Editing a minibinder against an OsmC family protein

An arginine projecting from a helix, with leucine and valine beside it and more arginines around them, marked the site on this target, an OsmC family protein from the Terrabacteria group. The binder was a helical minibinder of 86 residues. All structures and binding changes described here were computed by a model, and none was measured.

Target sequence: MTFEQTAHPFDEAALHETEKTNPNPGDTRLWVERTGVRRYTGRSSRGAQVQVGSVSDEGAFTPGELLKIALAACSGLASDQPLSRRLGETYDAKFYVSGAPDRENEVYPVLDEVLELDLSELDANAQERLMLVVERAIDRTCTVGRTLKAGTQVRLVIEGES

Starting binder sequence: SARRRLFDRFQDALAELQRRAPSIESLEELSEVAEELARRALARAGVEVTSRYVGQTADALLDAGDEPLTDPAKQEDVFQDHVRLN

This is the structural model for those sequences.
């Protein structure tokens, strides 16, 4: 199957000024559209979608869950090459991610990740060295994790109907 | 080219890491040795010795050094995955 048609093709002329001066990579537009009461749909110009809501909304992630999923997926992508070299192209992996909110300050002060792997075919020294390689790869190349560690500036522009 | 010179020095460093790795007692020491060898490889290749390039080269050394990678093509794949010269 090819995705030769998209619902939302990239149109540079339609970009907001912020999108021009601080662009997403790869000519990608990203937005979140309100699609119901306390329900949103995240979308990309490449046709990706995600349902966003509260913990009670069936089939939707909360924003905090998406933050955690983004971190875990980024860690997975950052570690894929060294893991596949040692465990094979079809290796299984799961990243579990957790973090309790600080309700007074409305942040997640700690996010934890646990990577589950079957390392049983490697001896103890090989396991330790693979873990070192994986940890360094994640630390250096996981943009999401590095962004959280840096404390990124967030800016908001509110535009009304013209 | 700088990339070719660095790859040649990376292969020298990888061979040395593989020889020294069995006698290294801790992962912290292994990382320090890999970074030492990375700095040497960059300097000998005439490439700027920056924290970024040292880290990238050391990551490649650790990744390739844990496997008995003797095939130059596979060594180059690992090198290219980690090392991005501008």
């Amino acid at each position: 199957m090819t995705f030769e048609q998209t619902a939302h093709p990239f149109d540079e002329a339609a970009l907001h000024e912020t999108e021009k001066t601080n662009p997403n990579p790869g000519d990608t537009r990203l937005w979140v559209e309100r699609t119901g009461v306390r329900r949103y749909t995240g979308r990309s110009s490449r046709g990706a979608q995600v349902q966003v809501g509260s913990v009670s909304d069936e089939g939707a992630f909360t924003p905090g869950e998406l933050l955690k999923i983004a971190l875990a997926a980024c860690s997975g992508l950052a570690s894929d090459q060294p893991l596949s070299r040692r465990l094979g192209e079809t290796y299984d992996a799961k990243f579990y991610v957790s973090g309790a909110p600080d309700r007074e300050n409305e942040v997640y002060p700690v996010l934890d990740e646990v990577l589950e792997l079957d390392l049983s075919e490697l001896d103890a020294n090989a396991q330790e060295r693979l873990m070192l390689v994986v940890e360094r790869a994640i630390d250096r190349t996981c943009t999401v994790g590095r962004t959280l560690k840096a404390g990124t500036q967030v800016r908001l522009v509110i535009e009304g109907e013209s | 080219s700088a990339r070719r010179r660095l790859f040649d020095r990376f292969q020298d460093a990888l061979a040395e890491l593989q020889r020294r790795a069995p006698s290294i007692e801790s992962l912290e020491e292994l990382s320090e040795v890999a970074e030492e060898l990375a700095r040497r490889a960059l300097a000998r290749a005439g490439v700027e010795v920056t924290s970024r390039y040292v880290g990238q080269t050391a990551d490649a050394l650790l990744d390739a050094g844990d496997e008995p990678l003797t095939d130059p093509a596979k060594q180059e794949d690992v090198f290219q995955d980690h090392v991005r010269l501008n």

That arginine was the target's Arg136, which formed salt bridges with the binder's Glu35 and Asp59 and lay against its Leu62. Nearby, binder Asp63 paired with target Arg85 and Arg86. Each variant was made from the current lead, initially the starting design.

The first variant changed Ser51 to Asp, Gln56 to Asn, Glu67 to Lys and Val78 to Ala: a worse binder, by prediction. Binder Glu67 had rested on target Arg86 and Val78 on Arg85, while the other two grazed target Arg140. The variant could not be placed reliably. Lysine may have repelled the arginine, or alanine given up packing, but no single edit could be blamed.

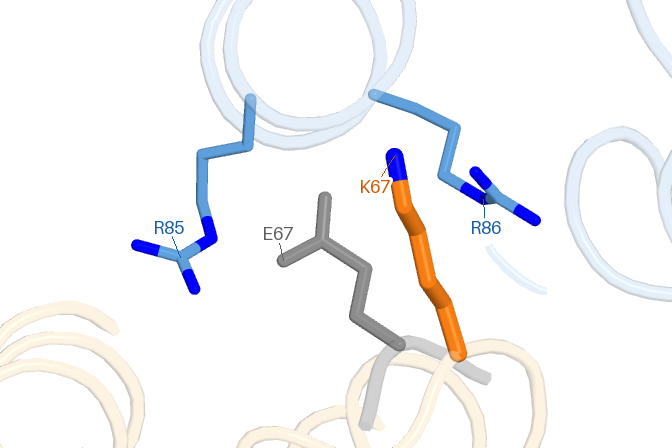
Binder Glu67 to Lys near target Arg85 and Arg86, with the old side chain gray, the new one orange and target residues blue. In every panel, a dashed line is a polar contact in that particular model; the description keeps to bonds found in a majority of the models.

With Gly55 to Asp and Asp63 to Tyr introduced, predicted affinity fell. In the binder's third helix, Gly55 had skimmed target Arg136 and Arg140, while Asp63 had bridged Arg85 and Arg86 and touched Val133. No dependable pose emerged, though a neutral tyrosine could not have kept those salt bridges.

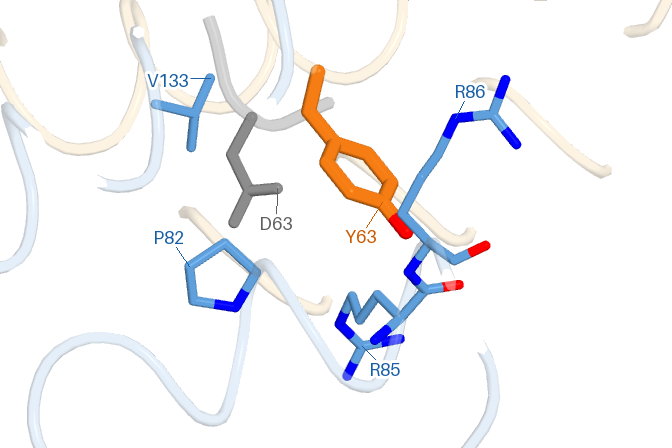
Binder Asp63 to Tyr, with target Pro82, Arg85, Arg86 and Val133.

With Arg52 to Trp, Gln56 to Asn, Ala58 to Tyr and Glu67 to Gln, modelled affinity dropped. The first three positions had only brushed target Arg136 or Arg140, and Glu67 had leaned on target Arg86. The aromatic rings may have been hard to accommodate, but without a trustworthy pose the cause stayed open.

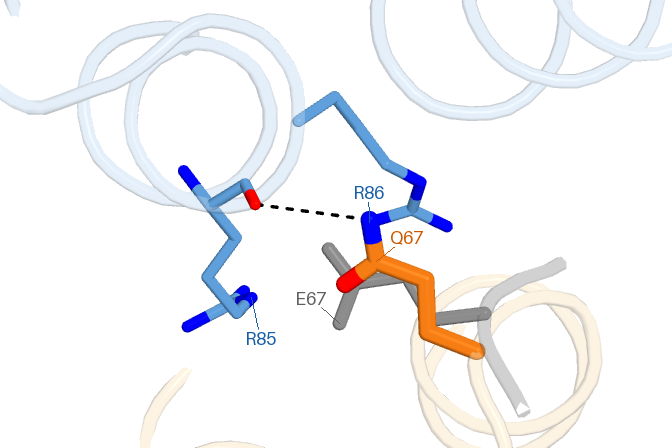
Binder Glu67 to Gln beside target Arg85 and Arg86.

When Asp66 to Ile was introduced, the predicted verdict was improvement. This residue in the binder's third helix had formed a salt bridge with target Arg86 and touched Arg129. Isoleucine packed against both and reached target Leu130. Arginine has a hydrocarbon stem beneath its charged tip, and here those stems and the leucine apparently favored a nonpolar partner. This variant became the current lead.

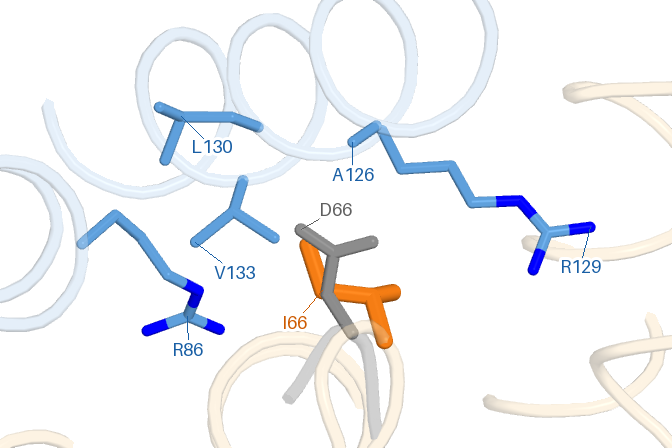
Binder Asp66 to Ile among target Arg86, Ala126, Arg129, Leu130 and Val133.

Once the binder acquired Gln56 to Met and Glu76 to Arg, the complex was predicted to be more stable. Glutamine had scarcely reached target Arg140, whereas the flexible, nonpolar methionine lay against it. Position 76, in the binder's fourth helix, made no lasting target contact before or after. Both edits were carried forward.

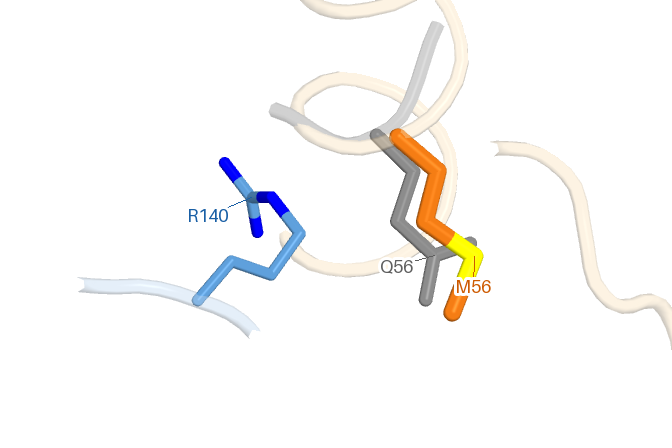
Binder Gln56 to Met beside target Arg140.

With Leu62 to Tyr, the binder was predicted to grip the target far worse. Leucine had sat against target Arg136 from the third helix, and the variant found no convincing pose. The larger, more rigid tyrosine probably did not fit this central spot.

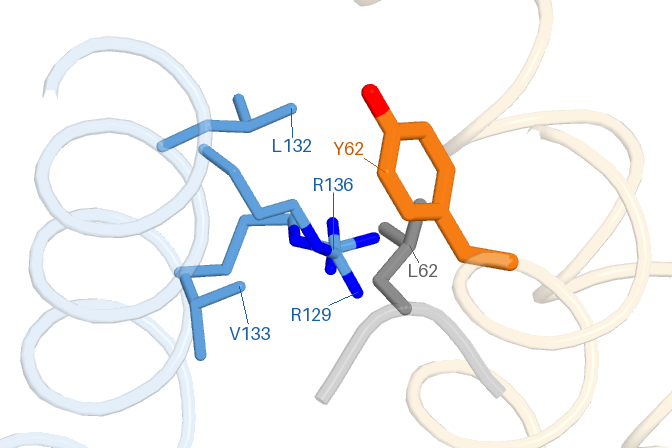
Binder Leu62 to Tyr, with target Arg129, Leu132, Val133 and Arg136.

Next came Leu27 to Arg: a worse binder in the model. Leucine, in the second helix, had contacted target Glu128 and Arg129. Arginine touched target Glu128 and Leu132 and gained a salt bridge to Glu135. Elsewhere, binder Leu62 gained contact with target Leu132, but binder Asp81 lost its hydrogen bond to target Gln81. The new salt bridge may not have repaid the cost of partly burying a charge.

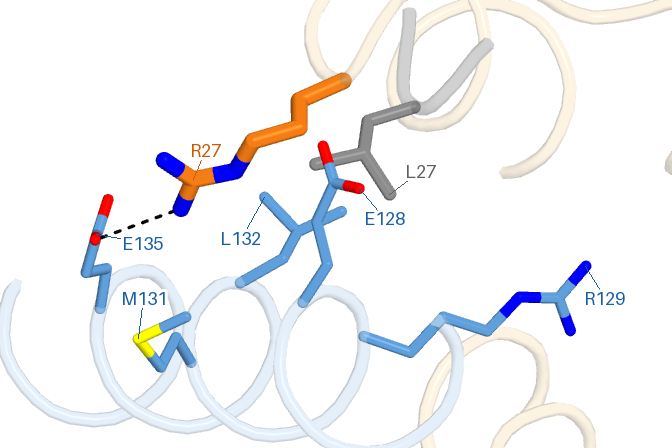
Binder Leu27 to Arg, with target Glu128, Arg129, Met131, Leu132 and Glu135.

With Met56 to Gln introduced, computed affinity fell. Both side chains lay against target Arg140, so the contacts alone did not explain the difference. Because binder Arg76 stayed in place, however, this reversal suggested that methionine had contributed to the earlier gain.

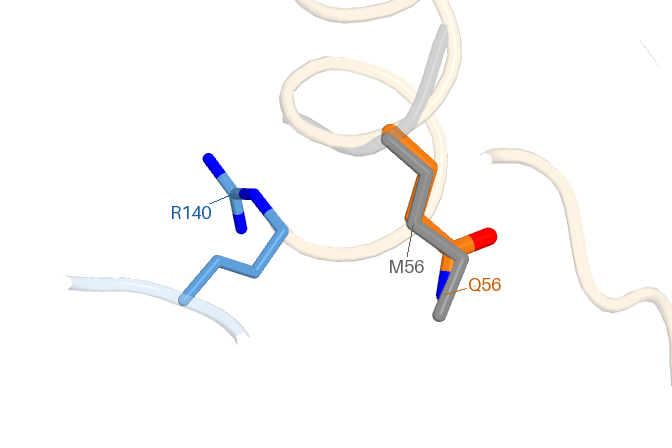
Binder Met56 to Gln beside target Arg140.

With Ala21 to Ser, Ser51 to Asp, Glu67 to Gln and Leu69 to Met, predicted affinity rose sharply. Binder Ser21 hydrogen bonded to target Arg129, where alanine had used its backbone, and Asp51 came just within reach of target Arg140. In the binder's loop, position 67 traded the salt bridge it had by then formed with target Arg86 for packing against Ala126, while Met69 only grazed target Arg85 and Arg86.

Other contacts shifted too. Binder Leu62 reached target Leu132, Ile66 reached target Ala126, and the Gly65 backbone bonded to target Arg129, which lost contact with binder Ile24 and Leu27. The end of the third helix may have settled more closely, though no edit could be credited alone. All four entered the current lead.

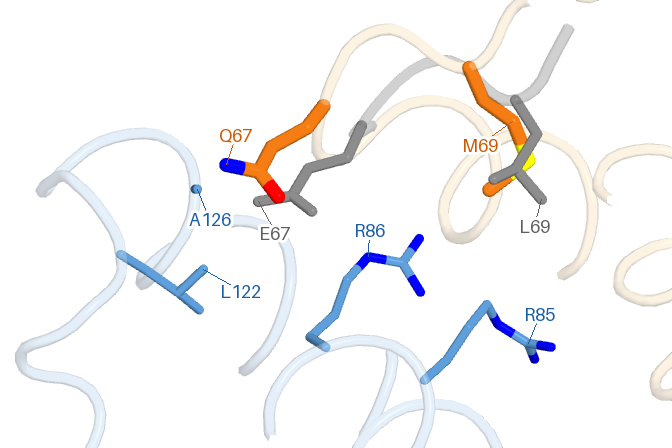
Binder Glu67 to Gln and Leu69 to Met, with target Arg85, Arg86, Leu122 and Ala126.

When Asp63 to Ser was introduced, the computed verdict was severe impairment. Aspartate's salt bridges to target Arg85 and Arg86, its backbone hydrogen bond with Arg86 and its packing against Val133 gave way to faint contact with Arg85 and Val133. Binder Gly65, Ile66 and Gln67 also lost their newly gained contacts, and others formed without making up the loss. A short, neutral serine apparently could not replace the carboxylate.

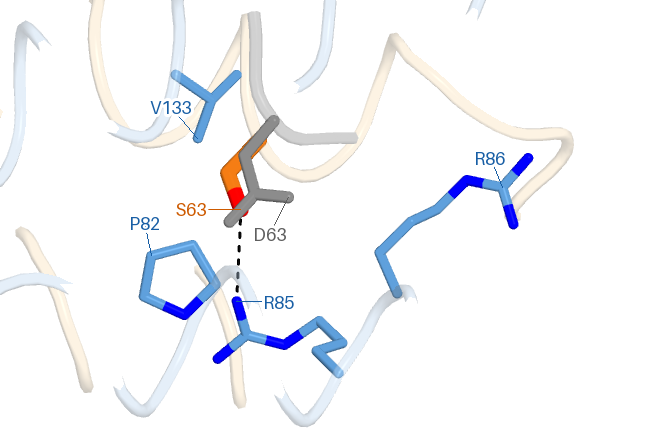
Binder Asp63 to Ser, with target Pro82, Arg85, Arg86 and Val133.

Once the binder acquired Ser31 to His, Asp51 to Arg, Arg52 to Lys and Ala64 to Pro, the complex was expected to be far less stable. All four original residues had touched the target only lightly, and the variant had no reliable pose. Proline may have disturbed the third helix, or the new arginine repelled target Arg140.

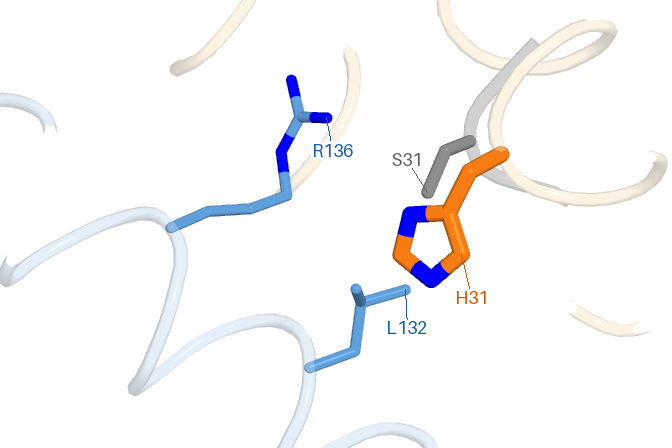
Binder Ser31 to His near target Leu132 and Arg136, with the variant laid onto the earlier design's pose.

With Ser31 to Glu and Glu35 to Lys, the modelled binder gripped the target worse. In the second helix, Glu31 packed against target Leu132 and formed a salt bridge with Arg136, both of which serine had merely skimmed. Lys35, however, replaced a salt bridge with a positive charge close to that same arginine, which probably outweighed the gain.

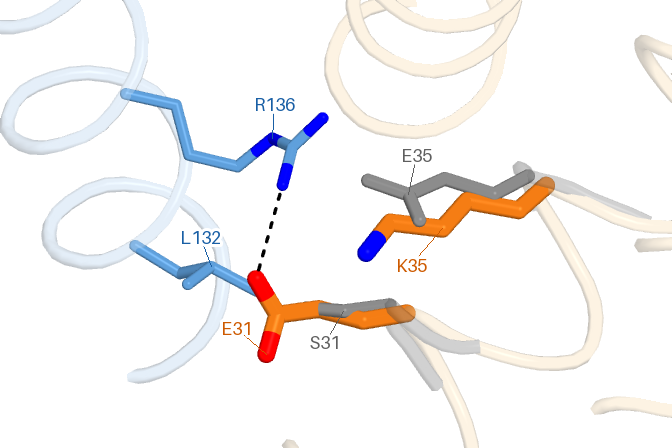
Binder Ser31 to Glu and Glu35 to Lys, with target Leu132 and Arg136.

Ile66 to Asp came with Val78 to Ile: a far worse binder, by prediction. Binder position 78 touched target Arg85 either way. Asp66 recovered the salt bridge to target Arg86 but gave up Ala126, Leu130 and Val133. Given the earlier single edit at position 66, the lost nonpolar packing was the likelier cause.

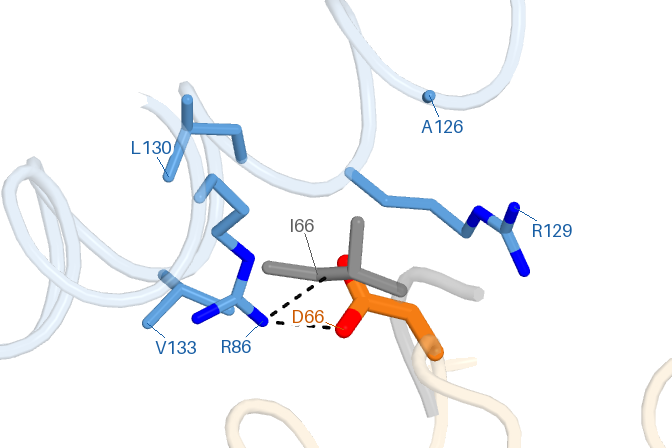
Binder Ile66 to Asp among target Arg86, Ala126, Arg129, Leu130 and Val133.

With Ser31 to Asp and Arg52 to Asn introduced, predicted affinity fell steeply. Binder Asp31 gained a salt bridge and Gly55 a backbone hydrogen bond to target Arg136, while position 52 still only brushed target Arg140. Binder Leu27 lost target Leu132, and Gly65 its bond to target Arg129. These mixed changes did not readily explain so large a drop.

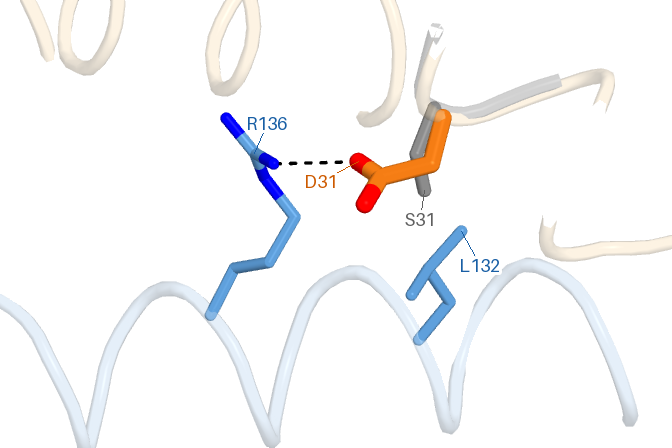
Binder Ser31 to Asp beside target Leu132 and Arg136.

With Glu35 to Arg, computed affinity dropped a long way. The salt bridge to target Arg136 vanished, and the new arginine found no steady partner. Binder Ser31 picked up a hydrogen bond to Arg136, but Leu62 came away from target Leu132 and Arg136. Reversing the charge seemed to loosen the neighboring packing as well.

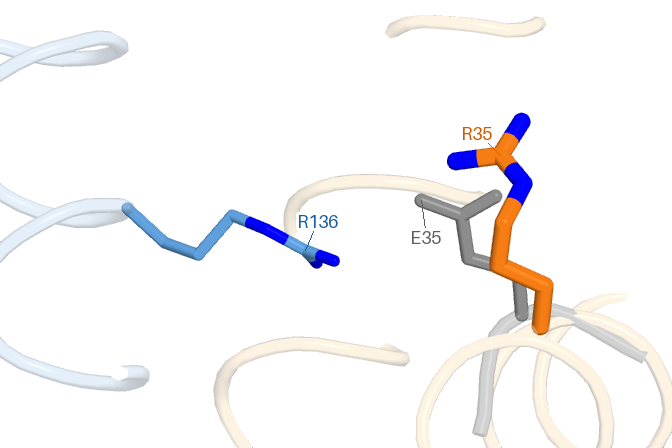
Binder Glu35 to Arg beside target Arg136.

When Leu27 to Ala, Leu30 to Ile, Glu35 to Arg and Asp59 to Glu were introduced, the predicted verdict was heavy impairment. The leucines had covered target Glu128, Arg129 and Leu132, both acids had paired with target Arg136, and Asp59 also with Arg140. No credible pose remained. Since Glu35 to Arg had been damaging alone, the other edits could not be judged.

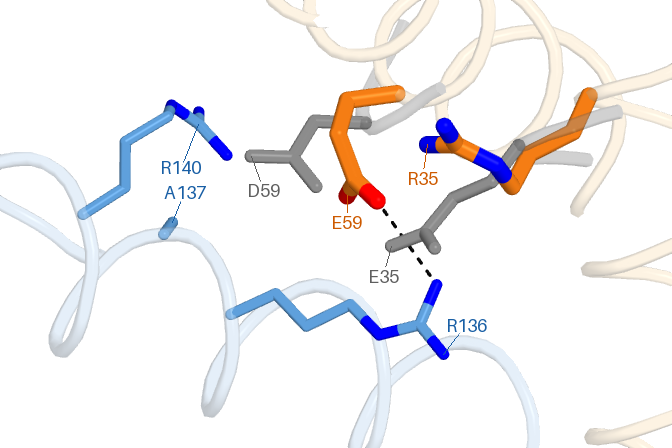
Binder Asp59 to Glu and Glu35 to Arg, with target Arg136, Ala137 and Arg140.

The best design overall was the ninth variant, which had a confidently modelled interface and was predicted to bind far better than the start. It carried Ala21 to Ser, Ser51 to Asp, Gln56 to Met, Asp66 to Ile, Glu67 to Gln, Leu69 to Met and Glu76 to Arg.

Final binder sequence: SARRRLFDRFQDALAELQRRSPSIESLEELSEVAEELARRALARAGVEVTDRYVGMTADALLDAGIQPMTDPAKQRDVFQDHVRLN

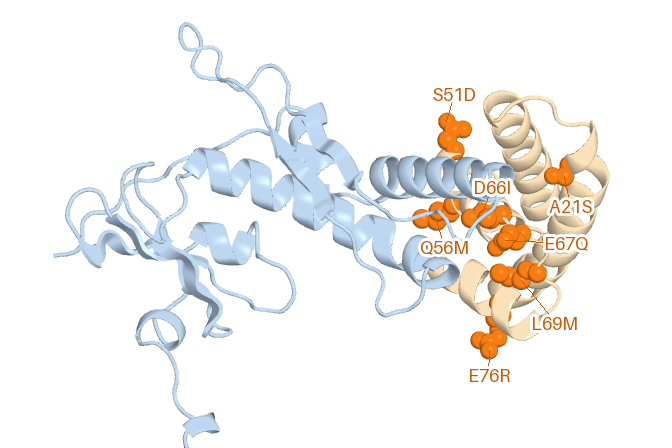
The final complex, with the target pale blue, the binder pale orange and side chains that differ from the start as orange spheres.

The predictions favored a binder that met this target's arginines with both charge and nonpolar packing. Acids at binder positions 35 and 63 paired with target Arg136 and with Arg85 and Arg86, respectively. Binder Asp59 and Asp81 added salt bridges, though neither was tested alone. The preferred nonpolar residues were isoleucine at 66, against the target's Leu130 and Val133, and leucines at 27 and 62, around its Leu132. Methionine did better than glutamine at binder position 56, while Ser21 and Gln67 were supported only as part of a group.

The predictions argued against positive charge at binder position 27 or 35, tyrosine at 62, and removing the acid at 63. They also warned against judging an edit by a new salt bridge, since variants that gained one at position 27, 31 or 66 still fared worse.